User: The target is a GIY-YIG nuclease family protein from Gammaproteobacteria: MWSLYLVRTACDRLYTGITTDVERRFRQHSKGRGAKALRGKGPLTLEFHTPIGDRAQASRVEYRVKQLTRAQKEAVLIRQALPEHCLEPL

The starting nanobody, numbered sequentially along its chain, is: QVQLQESGGGLVQPGGSLRLSCAASGTNLDGSRLGWYRQAPGKERELVASIASIRKTYYAESVEGRFTISRDNVKNTLYLQMNSLKPEDTAMYYCRDFLHYSWGQGTQVTVSS

Predicted starting complex, target first:
């Protein structure tokens, strides 16, 4: 089961990722052992996560979420839900 | 793993105030968003407020300006200060951690004349 997640950096950037274990991956990022883009960007906040499905599905959702504007990502955090179009099958 | 315990609910008159507390134990919640939800009879649970960092809070429109969420990261405790309470605020209030999406047992708030 792959999940999509959003992490906020100390400089108020939102990072989109996918993983099979959200807590483990978030702790890796927080300890500087995760994505290069997040190293030295702490403290980090886990703002949102949701299960998606297999890796192919999660990768497509990740791509679509990365295309969202900042305002659209903030709406995800308020609603705690992805826009429906991000979840649509191809 | 995470245990969440709400307290501070009770019966109060319209216009009154209550302060809810939620003690979290059993795991590290650093970096997790914490939130308060409520559920009135016959309705679904709804997010009332959440807080992820000192500066990033969310409030539902129906409570904005009346409720204040805060957290003490040393004590792992979440608070909800509820002022100017209305009968429509009557509900069971639950805290939730967003890292594990865990729930507490809830505390009842009843606002009646």
């Amino acid at each position: 089961m792959w999940s999509l997640y959003l992490v906020r950096t100390a400089c108020d950037r939102l990072y989109t990722g996918i993983t099979t274990d959200v807590e483990r991956r978030f702790r890796q990022h927080s300890k500087g052992r995760g994505a290069k883009a997040l190293r030295g960007k702490g403290p980090l906040t886990l703002e949102f996560h949701t299960p998606i499905g297999d890796r192919a599905q999660a990768s497509r959702v990740e791509y679509r979420v990365k295309q969202l504007t900042r305002a659209q990502k903030e709406a995800v955090l308020i609603r705690q839900a992805l826009p429906e179009h991000c979840l649509e099958p191809l | 793993q995470v245990q969440l315990q709400e307290s501070g609910g009770g019966l109060v008159q319209p216009g009154g105030s209550l302060r809810l507390s939620c003690a979290a134990s059993g795991t590290n919640l650093d970096g997790s968003r914490l939130g308060w939800y409520r559920q009135a009879p016959g309705k679904e649970r709804e997010l009332v407020a959440s807080i992820a960092s000192i500066r990033k809070t969310y409030y539902a429109e129906s409570v904005e300006g009346r409720f204040t969420i805060s957290r003490d990261n040393v004590k792992n405790t979440l608070y909800l200060q509820m002022n100017s309470l209305k009968p429509e605020d009557t509900a069971m209030y639950y805290c939730r951690d967003f890292l594990h999406y865990s729930w507490g047992q809830g505390t009842q708030v009843t606002v009646s004349s």

Model: All structures and effects described here are a structural model's predictions, plausible but untested by experiment.

User: With the starting design as the reference, what does N28L do?

Model: It is predicted to weaken binding. N28, in CDR1, makes a backbone hydrogen bond to target R27, and the variant has no reliable pose. Leucine keeps that backbone, so it may instead disturb the loop's shape.

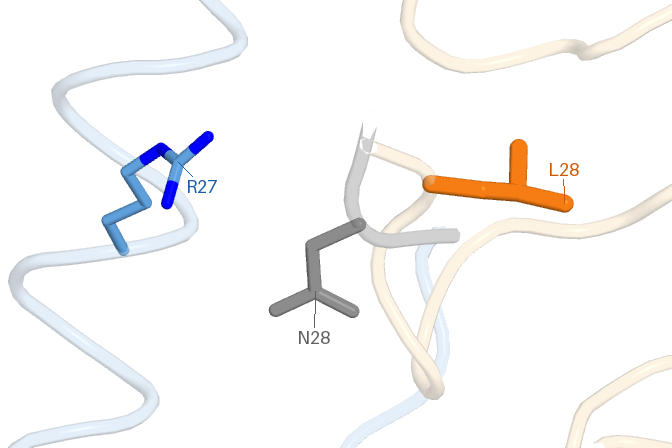
N28L is shown near target R27, with the old side chain gray, the new one orange and target residues blue. Dashes in these pictures mark polar contacts in a single prediction; some don't hold up in repeat predictions, and the text doesn't count them.

User: What about I54L in CDR2?

Model: The modelled interaction gets much weaker. I54 has no consistent contact with the target, and the leucine variant cannot be placed with confidence, so the contacts offer no explanation.

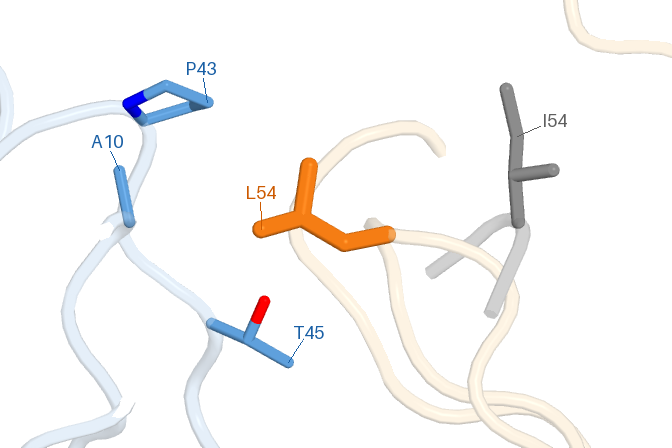
I54L is overlaid on the reference pose, near target A10, P43 and T45.

User: How does N28T/G31L/F98Y/Y101G fare?

Model: Predicted binding is far weaker, with no dependable pose. In the reference, N28 bonds to target R27, G31 pairs backbone to backbone with target L46, and CDR3's F98 and Y101 both engage target H49 and Q80. No single substitution can be blamed.

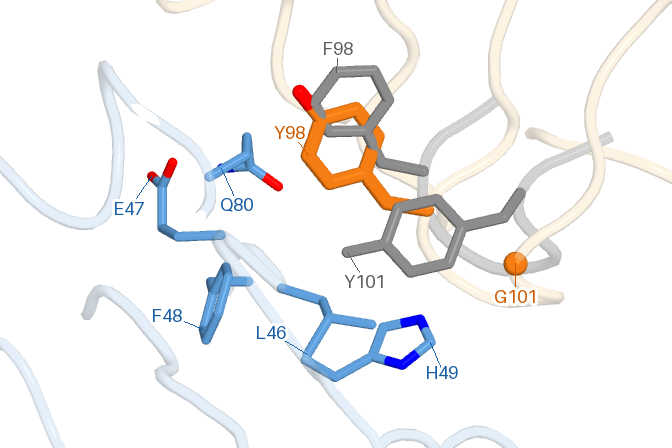
F98Y and Y101G are shown with target L46, E47, F48, H49 and Q80.

User: And S53G in CDR2?

Model: It is expected to reduce affinity greatly in this background. S53 has no stable target contact to lose, yet the variant's placement becomes uncertain. Glycine may loosen the loop.

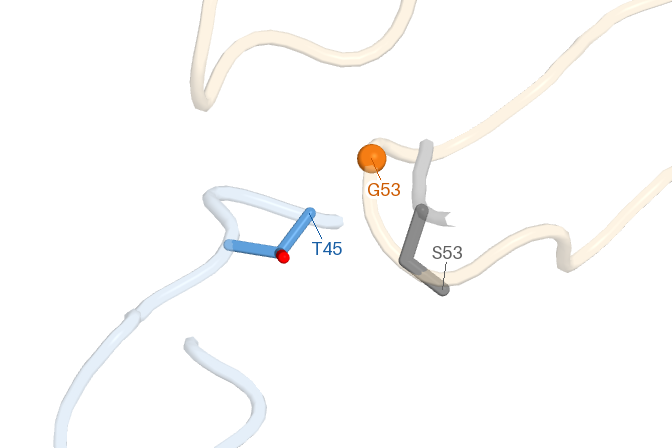
S53G is shown beside target T45.

User: What does G31L do alone?

Model: The modelled interaction becomes much weaker, and no clear pose emerges. G31 brings the CDR1 backbone close enough to hydrogen-bond with that of target L46, an approach that probably suits a residue without a side chain.

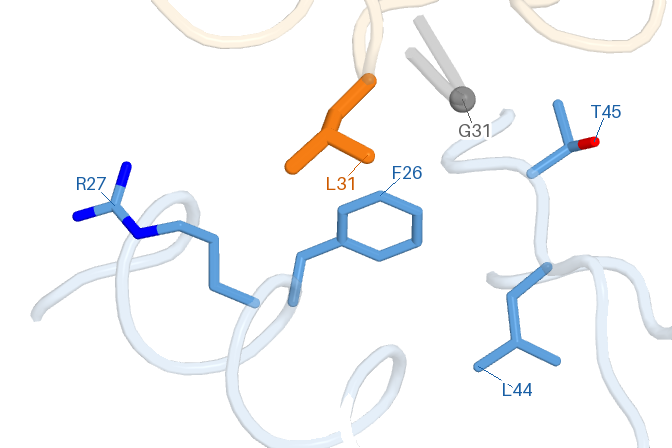
G31L is shown among target F26, R27, L44 and T45.

User: What about S32F/A52G/F98Y/L99F?

Model: This variant is predicted to strengthen binding and becomes the reference. S32 had no regular partner, whereas F32 lies against target E23, F26, R27 and L46. F99 keeps leucine's contact with target E23 and backbone bond to H49, and adds V22 and L46. G52 only grazes target T45, where alanine packed, and Y98 has a lighter hold on target H49 and Q80.

Binder S53 gains hydrogen bonds to target L44 and T45, while binder Y58 and H100 lose contacts. Covering nonpolar surface with the new rings plausibly helps, though no substitution is tested separately.

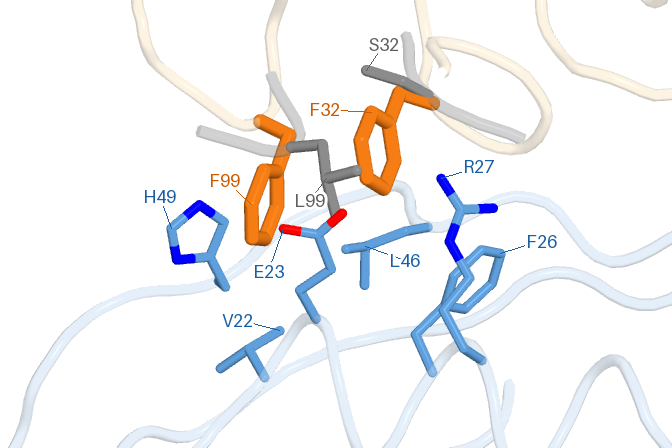
L99F and S32F are shown with target V22, E23, F26, R27, L46 and H49.

User: How about G31Q/G52P?

Model: Predicted binding is much weaker, without a trustworthy pose. Glutamine adds bulk where G31 pairs with target L46, and proline constrains CDR2 beside target T45. Either could be responsible.

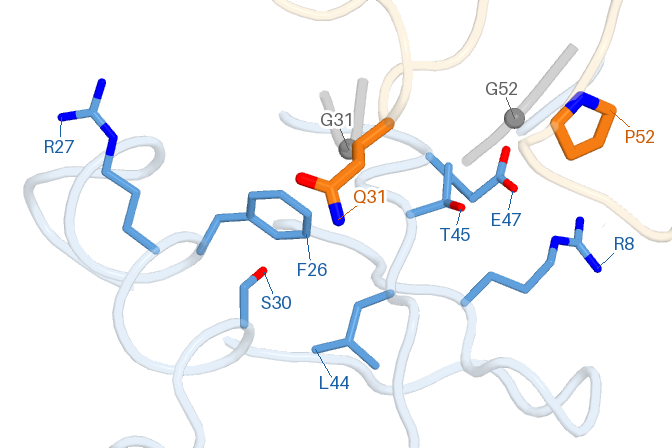
G31Q and G52P are shown near target R8, F26, R27, L44, T45 and E47.

User: And N28D/D30S/G31L/F32H?

Model: This is expected to reduce affinity sharply, and the complex has no convincing pose. The substitutions affect CDR1's backbone bonds to target R27 and L46 and put a more polar ring against target F26. G31L was harmful alone and may be sufficient here.

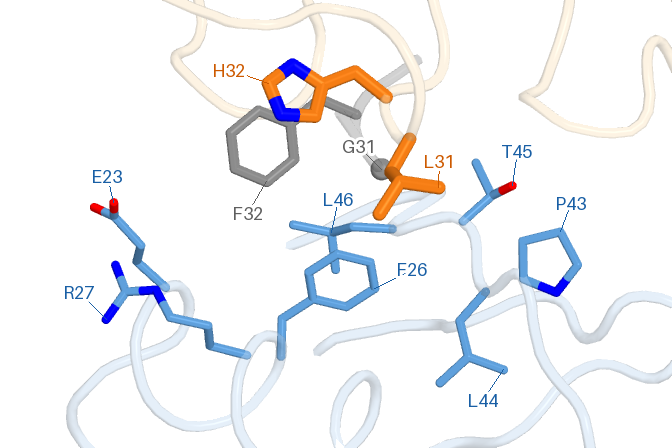
G31L and F32H are shown near target E23, F26, R27, T45 and L46.

User: What happens with F32W/H100K?

Model: Predicted binding is about the same, so the reference stays. W32 still covers target E23, F26 and L46, trading R27 for V22, while binder F99 loses V22 and L46. The larger ring seems mainly to redistribute the packing. H100 only brushed target E23, and lysine forms no lasting salt bridge there.

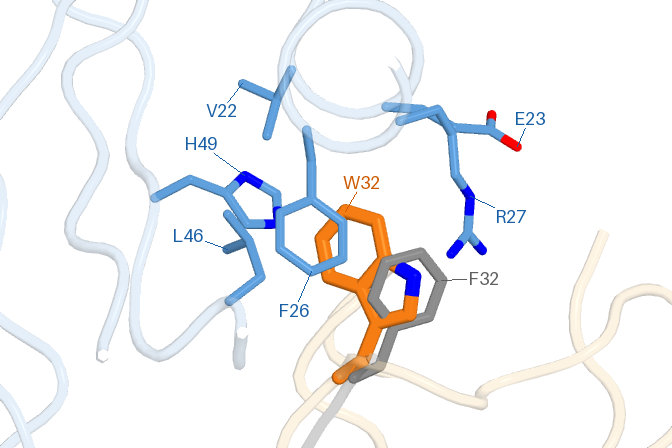
F32W is shown with target V22, E23, F26, R27, L46 and H49.

User: What about L34M/I54L?

Model: The modelled interaction gets stronger, and this pair is carried forward. L54 rests on target P43 and T45, where isoleucine had no regular contact. Binder Y58 gains contacts with target E74 and I78, and binder Y101 a hydrogen bond to target H49, while CDR1's backbone bonds to target R27 disappear.

Position 34 engages the target with neither side chain, so any effect is probably indirect. I54L alone hurt the starting design, which suggests it depends on M34 or the earlier substitutions.

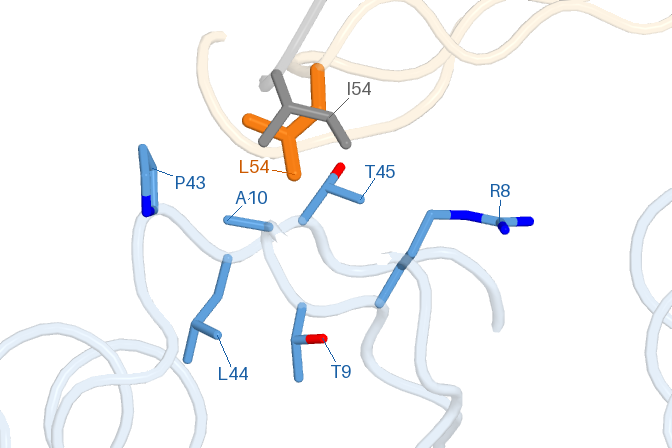
I54L is shown with target R8, T9, A10, P43, L44 and T45.

User: How does G31L fare on this reference?

Model: It is predicted to weaken binding greatly. L31 keeps the backbone pairing with target L46 but loses glycine's bond to target T45, and binder L54 also leaves T45. A new salt bridge from binder K56 to target D12 does not compensate. Leucine probably crowds this close approach.

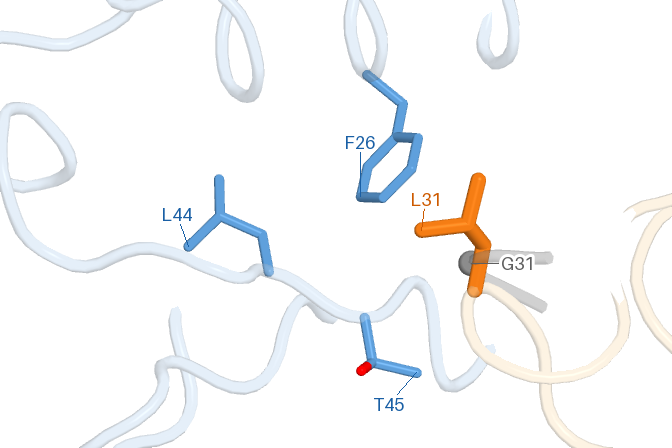
G31L is shown beside target F26, L44 and T45.

User: And G31F/G52K?

Model: Predicted binding is far weaker, and the pose is unresolved. Both glycines sit by target T45, with G31 also bonded to L46. Large side chains probably fit poorly here, though their effects cannot be separated.

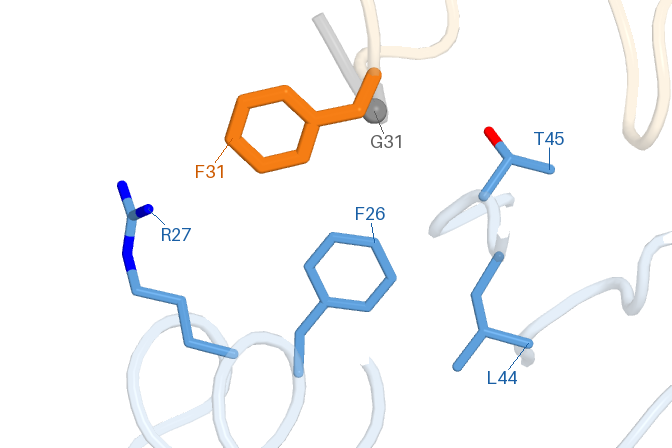
G31F is overlaid on the reference pose, near target F26, R27, L44 and T45.

User: What does S53R do?

Model: It is expected to reduce affinity substantially. Serine only skimmed target T45, whereas arginine lies across P43 and T45, and binder L54 loses its T45 contact. The long, charged side chain gains no salt bridge and may displace its neighbour.

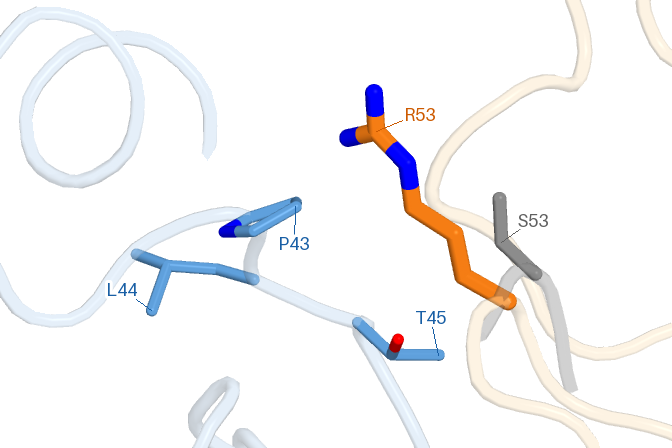
S53R is shown with target P43, L44 and T45.

User: How about D30S/L54G?

Model: The modelled interaction gets weaker. S30 makes a backbone bond to target R27 that D30 lacked, and G54 makes one to target T45, but leucine's packing against target P43 and T45 is gone. Losing that nonpolar contact may outweigh the new bonds, although neither substitution is isolated.

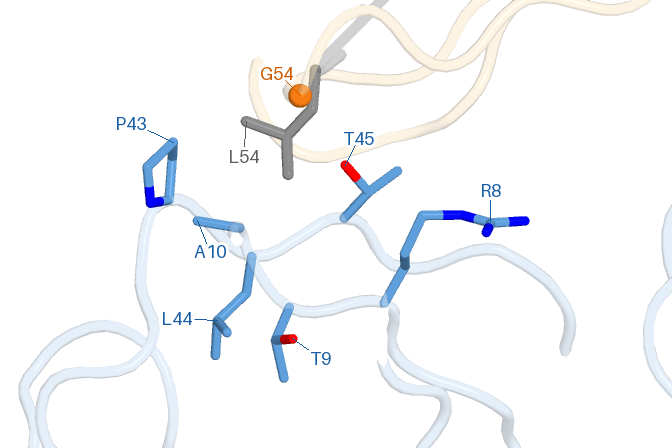
L54G is shown near target R8, T9, A10, P43, L44 and T45.

User: What about Y101G alone?

Model: Predicted binding is much weaker. Y101 packs against target H49 and hydrogen-bonds to both its side chain and backbone, while glycine keeps none of this. CDR1 regains bonds to target R27, but they apparently cannot replace this CDR3 anchor.

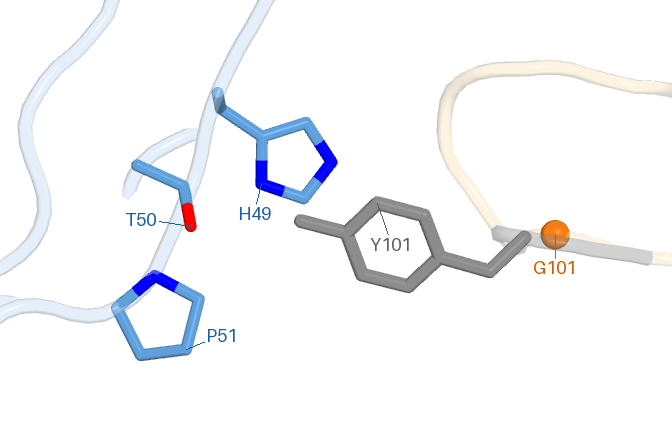
Y101G is shown beside target H49, T50 and P51.

User: And R33L/Y58Q/F99V/Y101F?

Model: This is predicted to weaken binding severely, leaving no credible pose. It removes R33's salt bridge to target E47, Y58's ring against target E74, L77 and I78, F99's ring against target V22, E23, L46 and H49, and Y101's hydroxyl near target H49. The share of each loss is unknown.

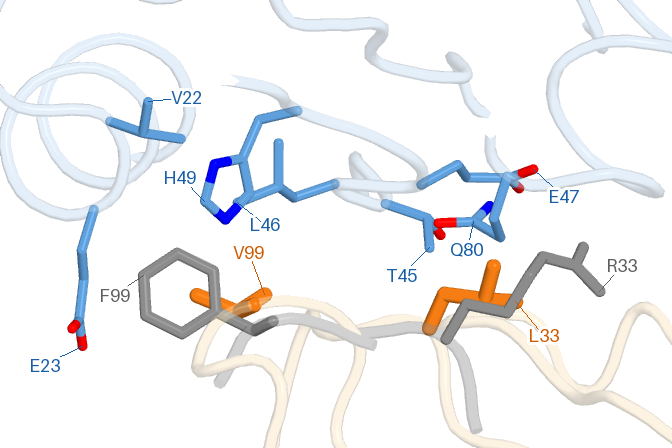
F99V and R33L are shown near target V22, E23, L46, E47 and H49.

User: What does S53G do on the current reference?

Model: It is expected to enhance affinity greatly, and the variant becomes the reference. Where serine grazed target T45, G53 makes a backbone hydrogen bond to target E47. Binder R33 gains backbone pairing with target L46, packing on E47 and a bond to the backbone of L77. Binder L54 leaves target P43 and T45, and binder Y58 loses its bond to target R8.

The same substitution hurt the starting design. Glycine may let CDR2 settle closer only when the intervening substitutions, perhaps neighbouring G52 and L54, are present.

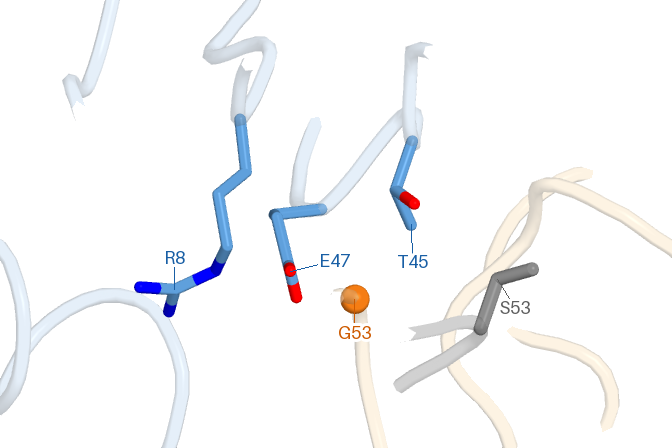
S53G is shown near target R8, T45 and E47, with the S53 binder overlaid on the variant's pose.

User: How does G53P/K56R/Y98F/F99M fare?

Model: The modelled interaction gets far weaker, and the pose moves. P53 touches target T45 but loses the bond to E47, consistent with proline lacking a backbone NH. M99 retains target E23 and L46 and adds F26, but loses the backbone bond to H49, which F98 now contacts alongside Q80. R56 keeps lysine's salt bridge to target D12.

Binder G31 also loses its pairing with target L46. Proline is a plausible cause, but is not tested alone.

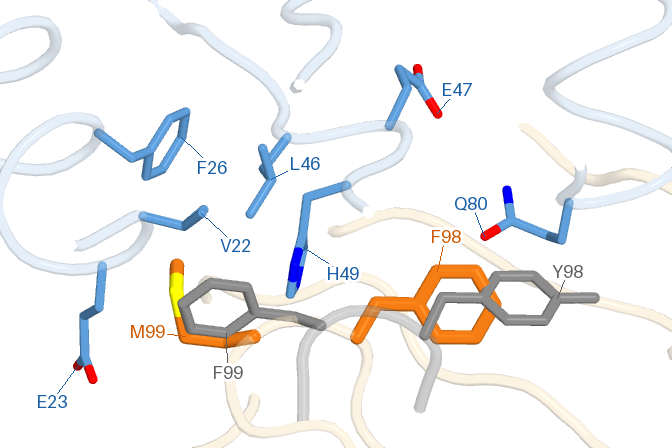
F99M and Y98F are shown near target E23, F26, L46, H49 and Q80.

User: What about N28D/L29V?

Model: Predicted binding is essentially unchanged, and the reference is kept. Neither CDR1 position has a persistent target contact before or after, which probably explains the tolerance.

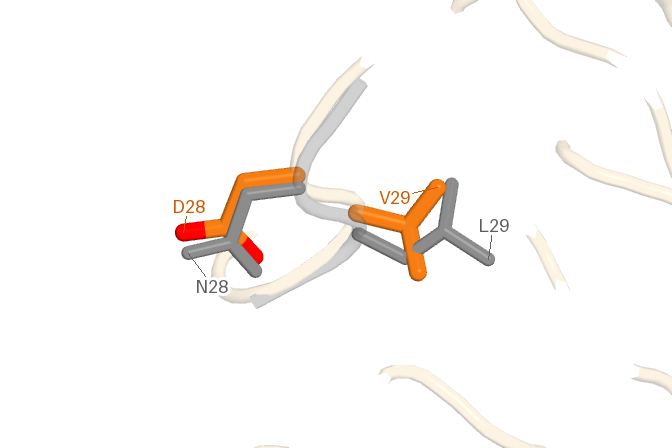
N28D and L29V are shown with no target residue close enough to draw.

User: Which design is best overall?

Model: The one carrying S32F/L34M/A52G/S53G/I54L/F98Y/L99F has far stronger predicted binding than the start, with a confidently modelled interface: QVQLQESGGGLVQPGGSLRLSCAASGTNLDGFRMGWYRQAPGKERELVASIGGLRKTYYAESVEGRFTISRDNVKNTLYLQMNSLKPEDTAMYYCRDYFHYSWGQGTQVTVSS

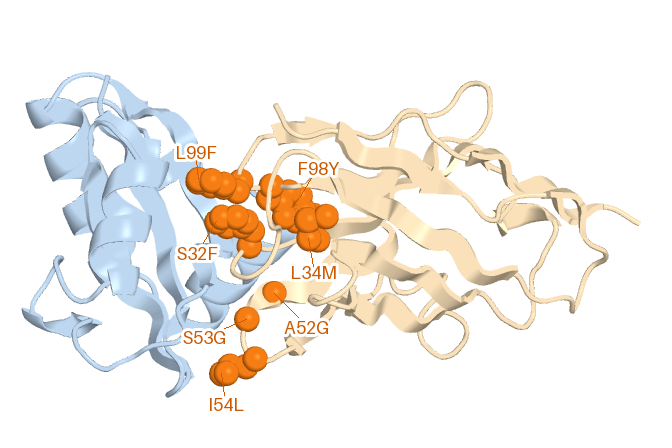
The final complex is shown with the target pale blue, the binder pale orange and side chains differing from the start as orange spheres.

User: What does this target want from a binder?

Model: The predictions favor close backbone contact with the target strand through L46, E47 and H49. Binder G31 and R33 pair with target L46, G53 bonds to target E47, and F99 to target H49. R33 also supplies a positive charge for E47.

Around this strand, they favor aromatic side chains: binder F32 against target F26 and L46, with tryptophan apparently tolerated, F99 against target E23 and L46, and Y101 packing and hydrogen-bonding at target H49. At the edges, binder L54 meets target R8, A10 and D12, K56 forms a salt bridge with D12, L47 and Y58 cover target I78, and Y98 meets target Q80. Most of these roles are inferred from contacts, with G31, G53 and Y101 best supported by single substitutions.

The predictions argue against replacing G31, putting arginine at 53 or removing the Y101 side chain. Proline at 52 or 53 and lysine at 52 are also suspect, though seen only in combinations. They favor G53 and L54 only in company with the other retained substitutions, since each alone weakens the starting design's predicted binding.